Interviewer: The target is a bacterial homing endonuclease LAGLIDADG domain-containing protein.

Target sequence: MHKLSIAQRAYIAGFLDGDGSIYVRLKPNKTYHYFYQVAPNIVFFQSKKERRVLEYLQRITGAGYLRDRKDNIVEYTIGDVESIKSLIKATLPYLYLKKRQAKLMLKILRKKQSIKTAAQFIELAFLIDQFGQLNYSKRRVNIGTSVGRALKAEGKLTP

Starting minibinder sequence: PSLKEKFKEELRRLLKEVWEEVEKEIKEGKMSEEKFKKVLKEIQETYEKMLKKFGKLVGVSVPSLKKDEEITNEFNRLLIELFEKYLELKRQQ

Predicted structure:
Amino acid sequence: MHKLSIAQRAYIAGFLDGDGSIYVRLKPNKTYHYFYQVAPNIVFFQSKKERRVLEYLQRITGAGYLRDRKDNIVEYTIGDVESIKSLIKATLPYLYLKKRQAKLMLKILRKKQSIKTAAQFIELAFLIDQFGQLNYSKRRVNIGTSVGRALKAEGKLTP
Amino acid sequence: PSLKEKFKEELRRLLKEVWEEVEKEIKEGKMSEEKFKKVLKEIQETYEKMLKKFGKLVGVSVPSLKKDEEITNEFNRLLIELFEKYLELKRQQ
């Protein structure tokens, strides 16, 4: 991550507060030791007409990728752990609405590194689920709901 | 069946009994997330005792048994299944 000026950090933080999301997805994957991939994300959203602002964010952070959605929204996603850590640390002093989510992300990334048991993984999953509680009224993606959908997709566990 | 397979069957029996108790408490509104985390801790402690007992039976150290993928994958699978069932039932509340 490039060194960001104070103005750039404040701008990114304001953008993240207004039109961004901080979350972790648990992706079912049998090849993972606890049967889920822990996939952290910071995403910025903007209309297709305003794609240039997301291109600017990508340029100054030097990370992530853009994806065009069918509904005329562009997503700028940062998914690598080190870039997420760097961006959060750079923007945290300027966040107002998503400061709790940013701190929760750092906690999750730290705990992920020390997992040695399934019980510890489950505790991490409960921590990830807190994004749902923090984002519940305004977000369609809920970590607890994502796990529930994964169970249904796998044909559910034996009764 | 082999001694290892009998051990895995004991694990399955343990987690089935635990699930039956957890399920009952969820339906009665008596199972909080904090209480469920305590159940997980108790299961982990019981598993450690089972490993110690099994290790004495087969002449293998507990650290070596914790590296046995067949045993650890079975326990991990059962515990993750318990958690997934917990979440599904709580969602229906």

Designer: Every structure and binding outcome here comes from computation rather than measurement.

Interviewer: Would K41R+L87K make this binder worse or better at binding the target?

Designer: Better, by prediction, so this becomes the working design. On binder helix 2, Lys41 has no steady partner, whereas Arg41 forms a salt bridge with target Glu123. On helix 4, Leu87 only grazes target Phe126, whereas Lys87 pairs with target Asp129. The pose shifts, and binder Gln44 gains a hydrogen bond to the backbone of target Ala119. Matching the target's acidic residues probably helps, though neither edit can be credited alone.

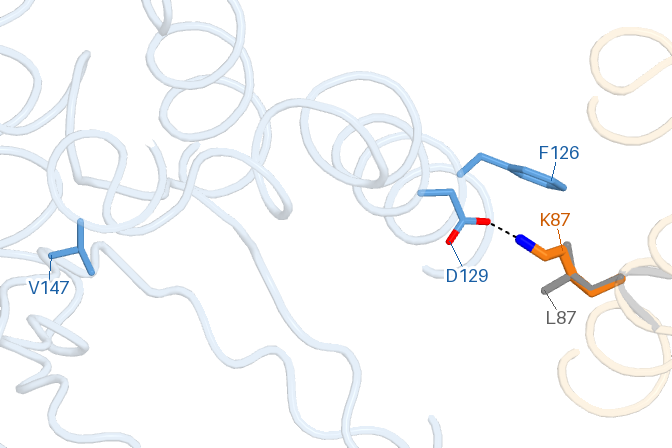
L87K is shown near target Phe126, Asp129 and Val147, with the old side chain gray, the new one orange and target residues blue. Only one of the repeated predictions is pictured each time, with dashes for its possible hydrogen bonds; the text counts only contacts that most of the models share.

Interviewer: Is Q44Y an improvement over the working design?

Designer: No, it is predicted to be a large step backward. Tyrosine keeps the backbone hydrogen bond to target Ala119 but loses glutamine's contact with target Thr117. The binder's Arg41 salt bridge also goes, and its Leu79 leaves target Ala119 and Ile122. The ring may be too bulky to fit without disturbing its neighbours.

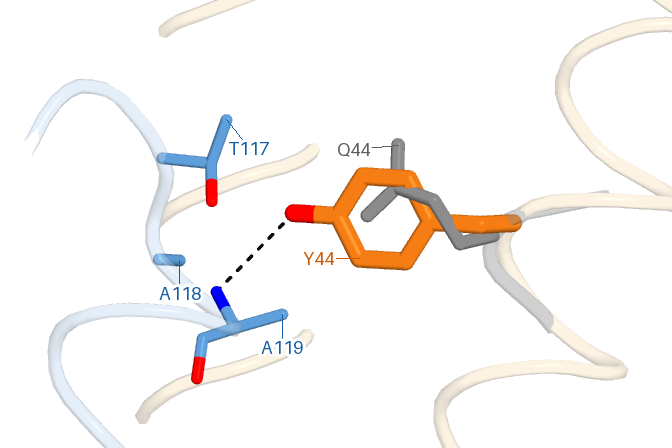
Q44Y is shown by target Thr117, Ala118 and Ala119, with the old binder laid onto the new pose.

Interviewer: Where does N76Y+F83V land relative to the working design?

Designer: Far below it in the predictions. Binder Asn76 normally meets target Tyr34 and Ala118, while binder Phe83 covers target Ile122, Ala125 and Phe126. The variant cannot be placed reliably, so crowding at 76 and lost hydrophobic coverage at 83 are only possibilities.

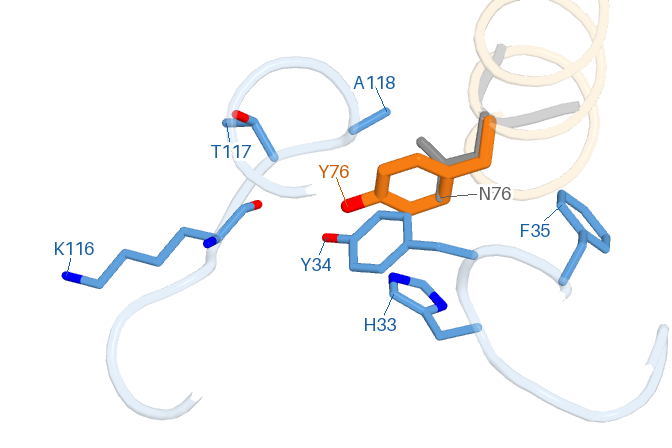
N76Y is shown near target Tyr34, Phe35 and Ala118, with the variant laid onto the earlier pose.

Interviewer: Can E33Q+F36A be regarded as beneficial for engaging the target?

Designer: No, it is predicted to be strongly detrimental. Both positions still touch target Phe126, and binder Gln33 adds a hydrogen bond to its backbone. But the pose shifts, costing the binder its Arg41 salt bridge and its Gln44 hydrogen bond. Removing the ring at 36 may change how helix 2 sits, although this round does not separate the edits.

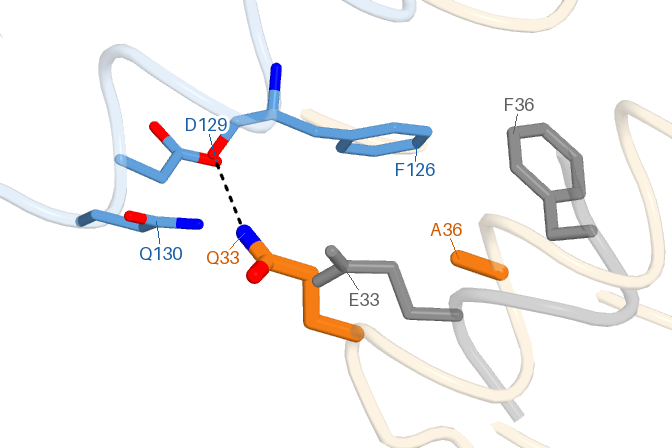
E33Q+F36A is shown with target Phe126, Asp129 and Gln130.

Interviewer: Should N76F+F83W bind worse than the working design?

Designer: Yes, predicted binding is far worse. Both new side chains reach more of the target: Phe76 adds target Phe35 and Phe121, and Trp83 adds target Asp129. Yet the binder moves, its Arg77 and Ile80 lose target Phe35, and Ile80 also loses target Phe121. The larger rings seem to gain their contacts at the expense of existing ones.

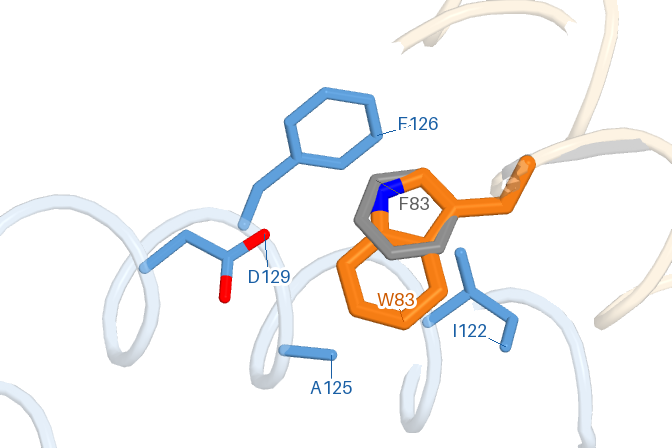
F83W is shown against target Ile122, Ala125, Phe126 and Asp129, with the old binder laid onto the new pose.

Interviewer: Would you expect R77L to destabilise the complex?

Designer: No, computed stability stays about the same. Arginine and leucine both rest against target Phe35, which suggests that this contact uses arginine's hydrocarbon stem more than its charge. The working design keeps Arg77.

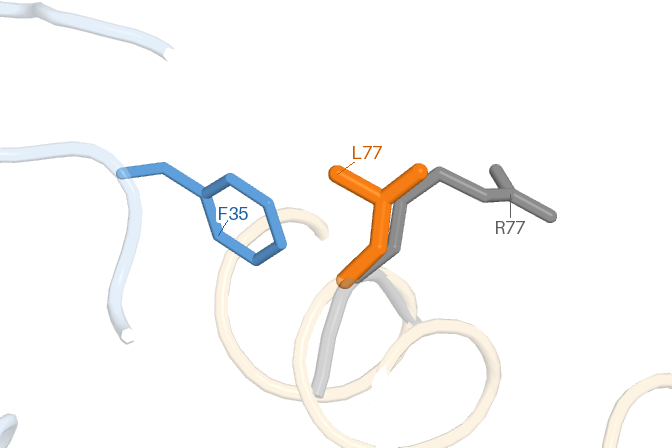
R77L is shown beside target Phe35, with the old binder laid onto the new pose.

Interviewer: Would F75P+I80M make binding worse or better?

Designer: Much worse, as modelled. Binder position 75 has no steady target contact either way, but proline lacks the backbone hydrogen that a helix relies on. Methionine at 80 trades target Phe35 for Tyr36, while binder Asn76 and Leu79 lose contacts along the target helix. A distorted helix 4 is plausible, though the methionine may also contribute.

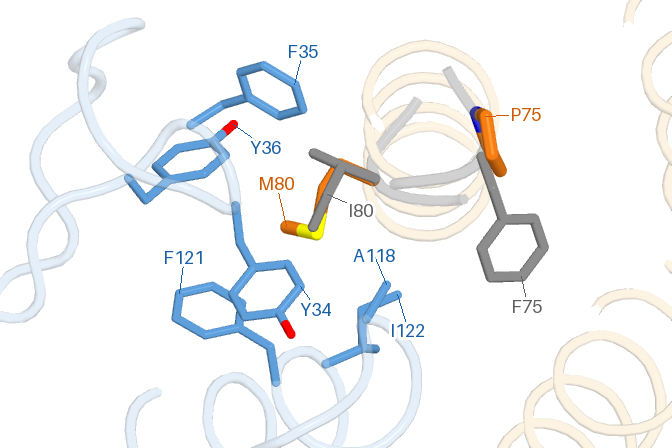
F75P+I80M is shown with target Phe35, Tyr36, Ala118, Phe121 and Ile122.

Interviewer: Does E84M improve on the working design?

Designer: No, it is a large predicted setback. Binder Glu84 hydrogen-bonds to target Tyr36, whereas methionine merely lies against it. Binder Ile80 also loses target Phe121. A carboxylate is a good partner for a tyrosine hydroxyl, and nonpolar contact apparently cannot replace it here.

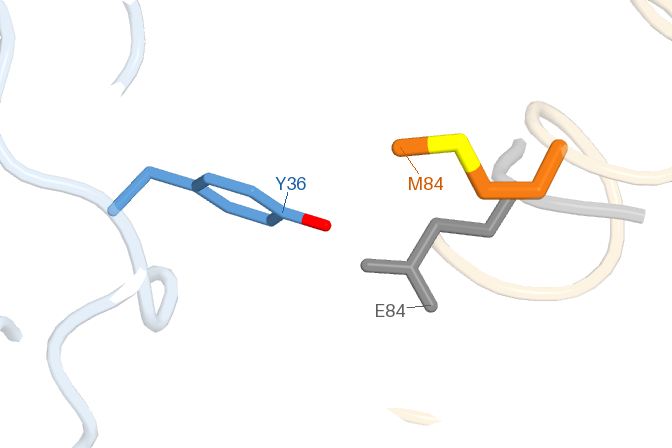
E84M is shown beside target Tyr36.

Interviewer: Where does N76L land?

Designer: Far below the working design in predicted binding. Leucine keeps asparagine's contact with target Tyr34 but loses Ala118. The pose shifts, and despite new contacts elsewhere, binder Arg77 and Ile80 come away from target Phe35. Leucine is only somewhat larger, so asparagine's polarity or flat amide shape may matter beside this target loop.

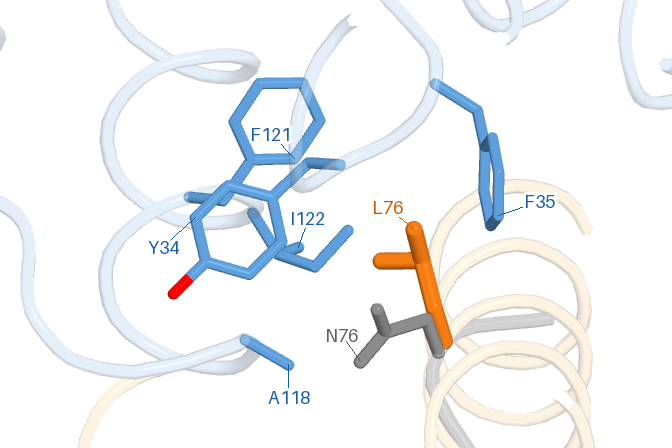
N76L is shown near target Tyr34, Phe35 and Ala118, with the old binder laid onto the new pose.

Interviewer: Is L79R beneficial for engaging the target?

Designer: No, it is computed to be highly detrimental. Binder Leu79 sits against target Ala118, Ala119 and Ile122, whose side chains offer nothing to balance a charge. No trustworthy arrangement emerges for the variant, but a long, charged arginine probably suits this nonpolar patch poorly.

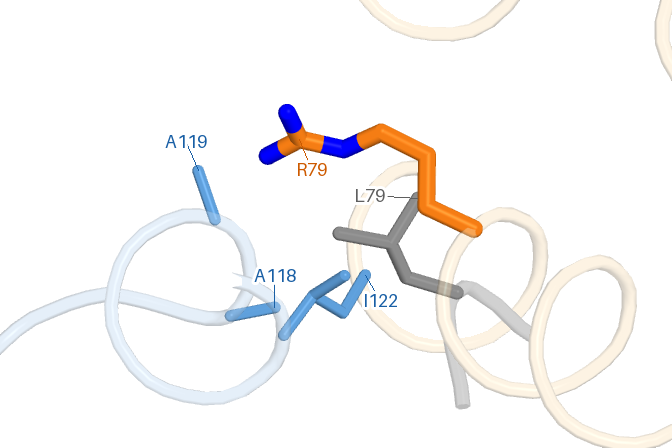
L79R is shown with target Ala118, Ala119 and Ile122.

Interviewer: In deciding what to keep, should we expect E33P+Y86G to bind worse?

Designer: Yes, far worse by prediction. Binder Glu33 and Tyr86 meet target Phe126 from different helices, and the variant's position is too uncertain to read new contacts. Glycine removes an aromatic ring, and both glycine and proline can weaken helices, so either packing or folding could suffer.

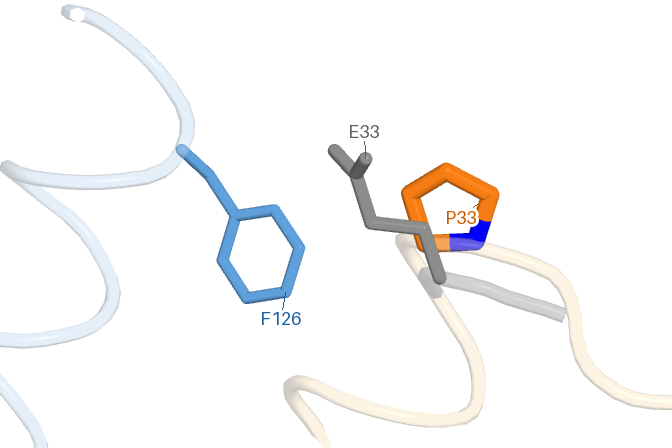
E33P is shown beside target Phe126.

Interviewer: Would I80F+F83Y destabilise the complex?

Designer: Yes, the modelled complex is less stable. At binder position 80, phenylalanine keeps target Phe121 and Ile122 but exchanges Phe35 for Tyr34 and Tyr36. Binder Tyr83 keeps the old ring's contacts and adds a hydrogen bond to target Asp129. Target Phe35 also leaves binder Arg77 for Asn73 and Asn76. That rearrangement may outweigh the added bond.

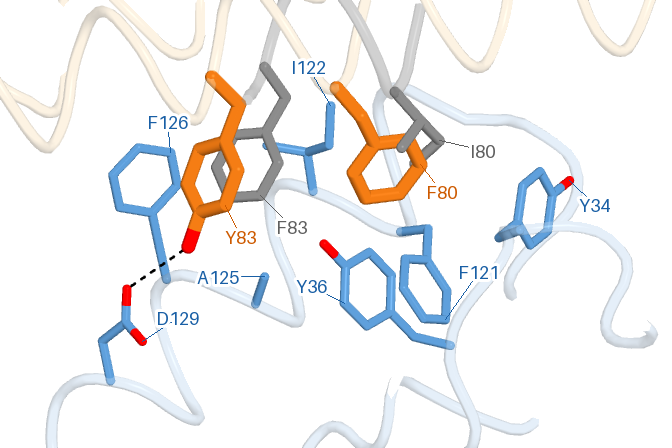
I80F+F83Y is shown with target Tyr34, Tyr36, Phe121, Ile122, Phe126 and Asp129.

Interviewer: Would L40A make the binder worse or better?

Designer: Better in predicted binding, and the edit joins the working design. Binder Leu40 presses against target Ile122, while alanine only brushes Ala119 and Ile122. Binder Asn76 gains contact with target Phe35. A smaller side chain may let the surrounding interface settle, although the contacts alone do not explain the gain.

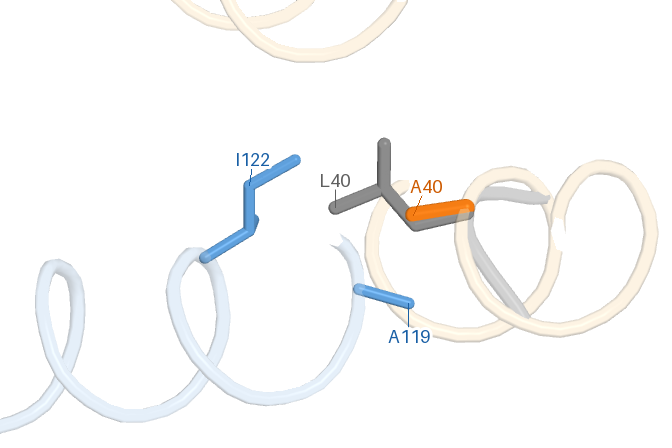
L40A is shown by target Ala119 and Ile122, with the old binder laid onto the new pose.

Interviewer: Is R91K an improvement over this working design?

Designer: No, it is predicted to be on par. Neither side chain holds a steady target contact, and both are positively charged, so the interface probably registers little difference. The binder keeps Arg91.

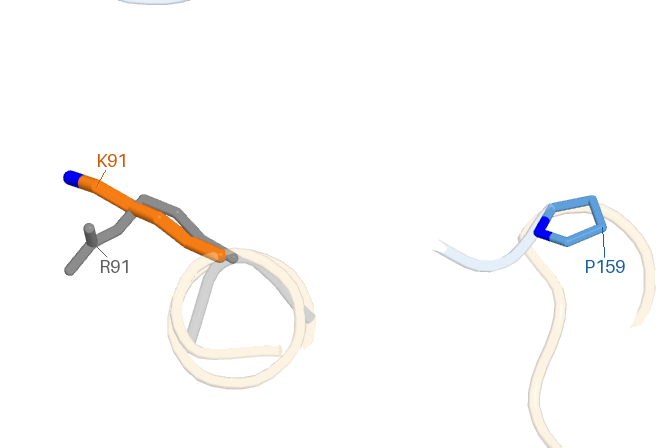
R91K is shown with target Pro159.

Interviewer: Where does E33W+K87R fall relative to the working design?

Designer: Far below it, as computed. Binder Trp33 still meets target Phe126, but Arg87 loses lysine's salt bridge and only skims target Asp129 and Leu26. The pose also shifts. Keeping a charge does not guarantee keeping its pairing, though either edit could be responsible here.

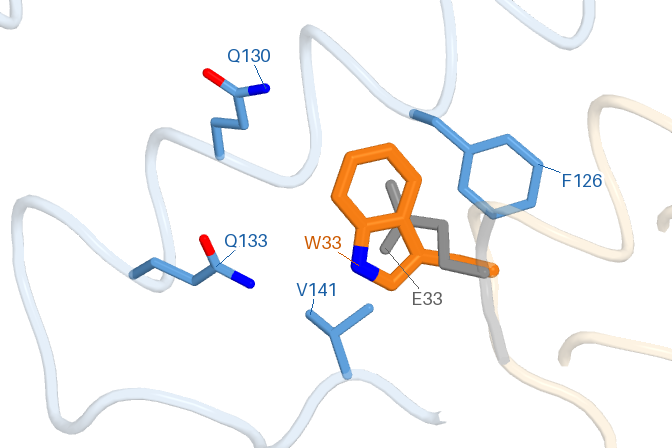
E33W is shown near target Phe126, Gln130, Gln133 and Val141, with the old binder laid onto the new pose.

Interviewer: Can F83Y alone be regarded as beneficial?

Designer: No, its predicted effect is negligible, so the binder keeps Phe83. Both rings cover target Ile122, Ala125 and Phe126, and this time no hydrogen bond to Asp129 appears. That points to I80F as the likelier liability in the earlier pair, with the caveat that the working design now carries L40A.

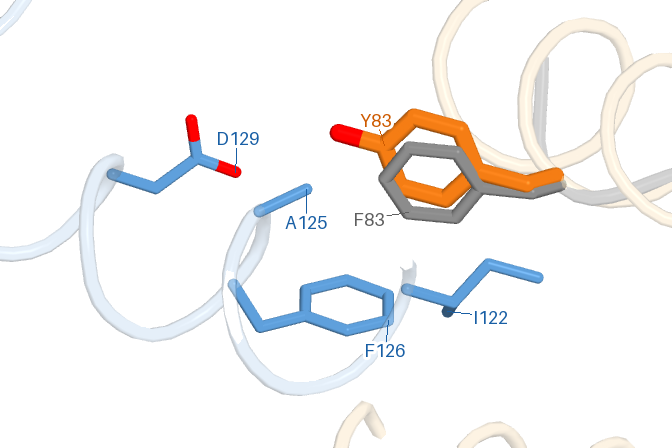
F83Y is shown against target Ile122, Ala125, Phe126 and Asp129.

Interviewer: Should F36V+K37D bind worse than the working design?

Designer: Yes, it is expected to bind far worse. Binder Phe36 and Lys37 both touch target Phe126, and Lys37 also lies against target Glu123. The variant has no dependable placement. Aspartate could repel Glu123, and valine could leave a gap where the ring was. Both rounds that shrink Phe36 fare badly, but neither changes it alone.

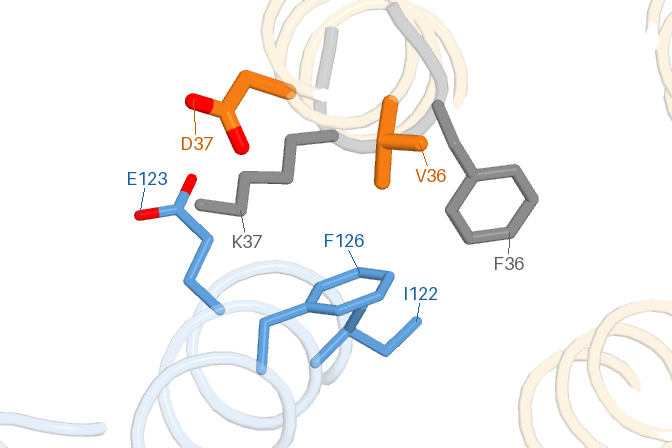
F36V+K37D is shown near target Ile122, Glu123 and Phe126, with the variant laid onto the earlier pose.

Interviewer: Would you expect E33W alone to destabilise the complex?

Designer: Yes, predicted stability falls. Tryptophan touches target Phe126 just as glutamate does, so the contacts do not explain the loss. The drop is milder than with E33W+K87R, suggesting that K87R adds harm in that pair.

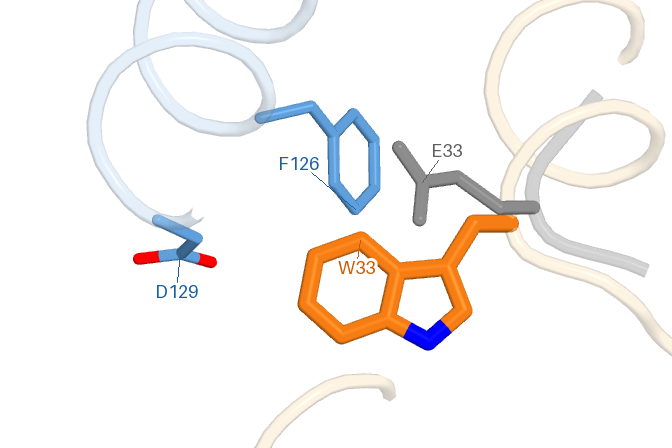
E33W is shown with target Phe126 and Asp129.

Interviewer: Which design ranks best overall?

Designer: The one carrying L40A+K41R+L87K. It is predicted to bind far better than the start, and its interface is modelled with confidence.

Its sequence: PSLKEKFKEELRRLLKEVWEEVEKEIKEGKMSEEKFKKVAREIQETYEKMLKKFGKLVGVSVPSLKKDEEITNEFNRLLIELFEKYKELKRQQ

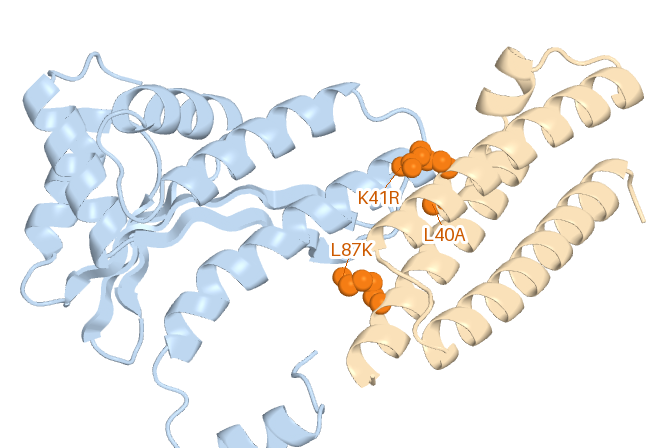
The whole final complex is shown with the target pale blue, the binder pale orange and the side chains that differ from the start as orange spheres.

Interviewer: What does this target want from a binder?

Designer: The predictions favor a nonpolar centre with well-placed polar partners around it. Binder Leu79, Ile80 and Phe83 cover the target helix around Ile122, with Ile80 also reaching target Phe35. Aliphatic side chains suit 79 and 80, and either phenylalanine or tyrosine suits 83. Binder Glu33, Phe36, Lys37 and Tyr86 surround target Phe126, while position 40 does better with alanine than leucine.

Around that centre, they favor binder Arg41 opposite target Glu123, Lys87 opposite target Asp129, Glu84 bonding to target Tyr36, and Gln44 bonding to the target backbone at Ala118 and Ala119. Beside target Tyr34 and Phe35, asparagine is preferred at binder position 76, while 77 accepts arginine or leucine.

The predictions argue against arginine at 79, tyrosine at 44, tryptophan at 33, and nonpolar replacements at 76 or 84. Less certainly, because the evidence comes from paired edits, they also discourage proline or glycine in the binding helices, smaller side chains at 36 or 83, an acid at 37, a ring at 80 and arginine at 87. Extra bulk that adds contacts but displaces the existing packing tends to lower predicted binding.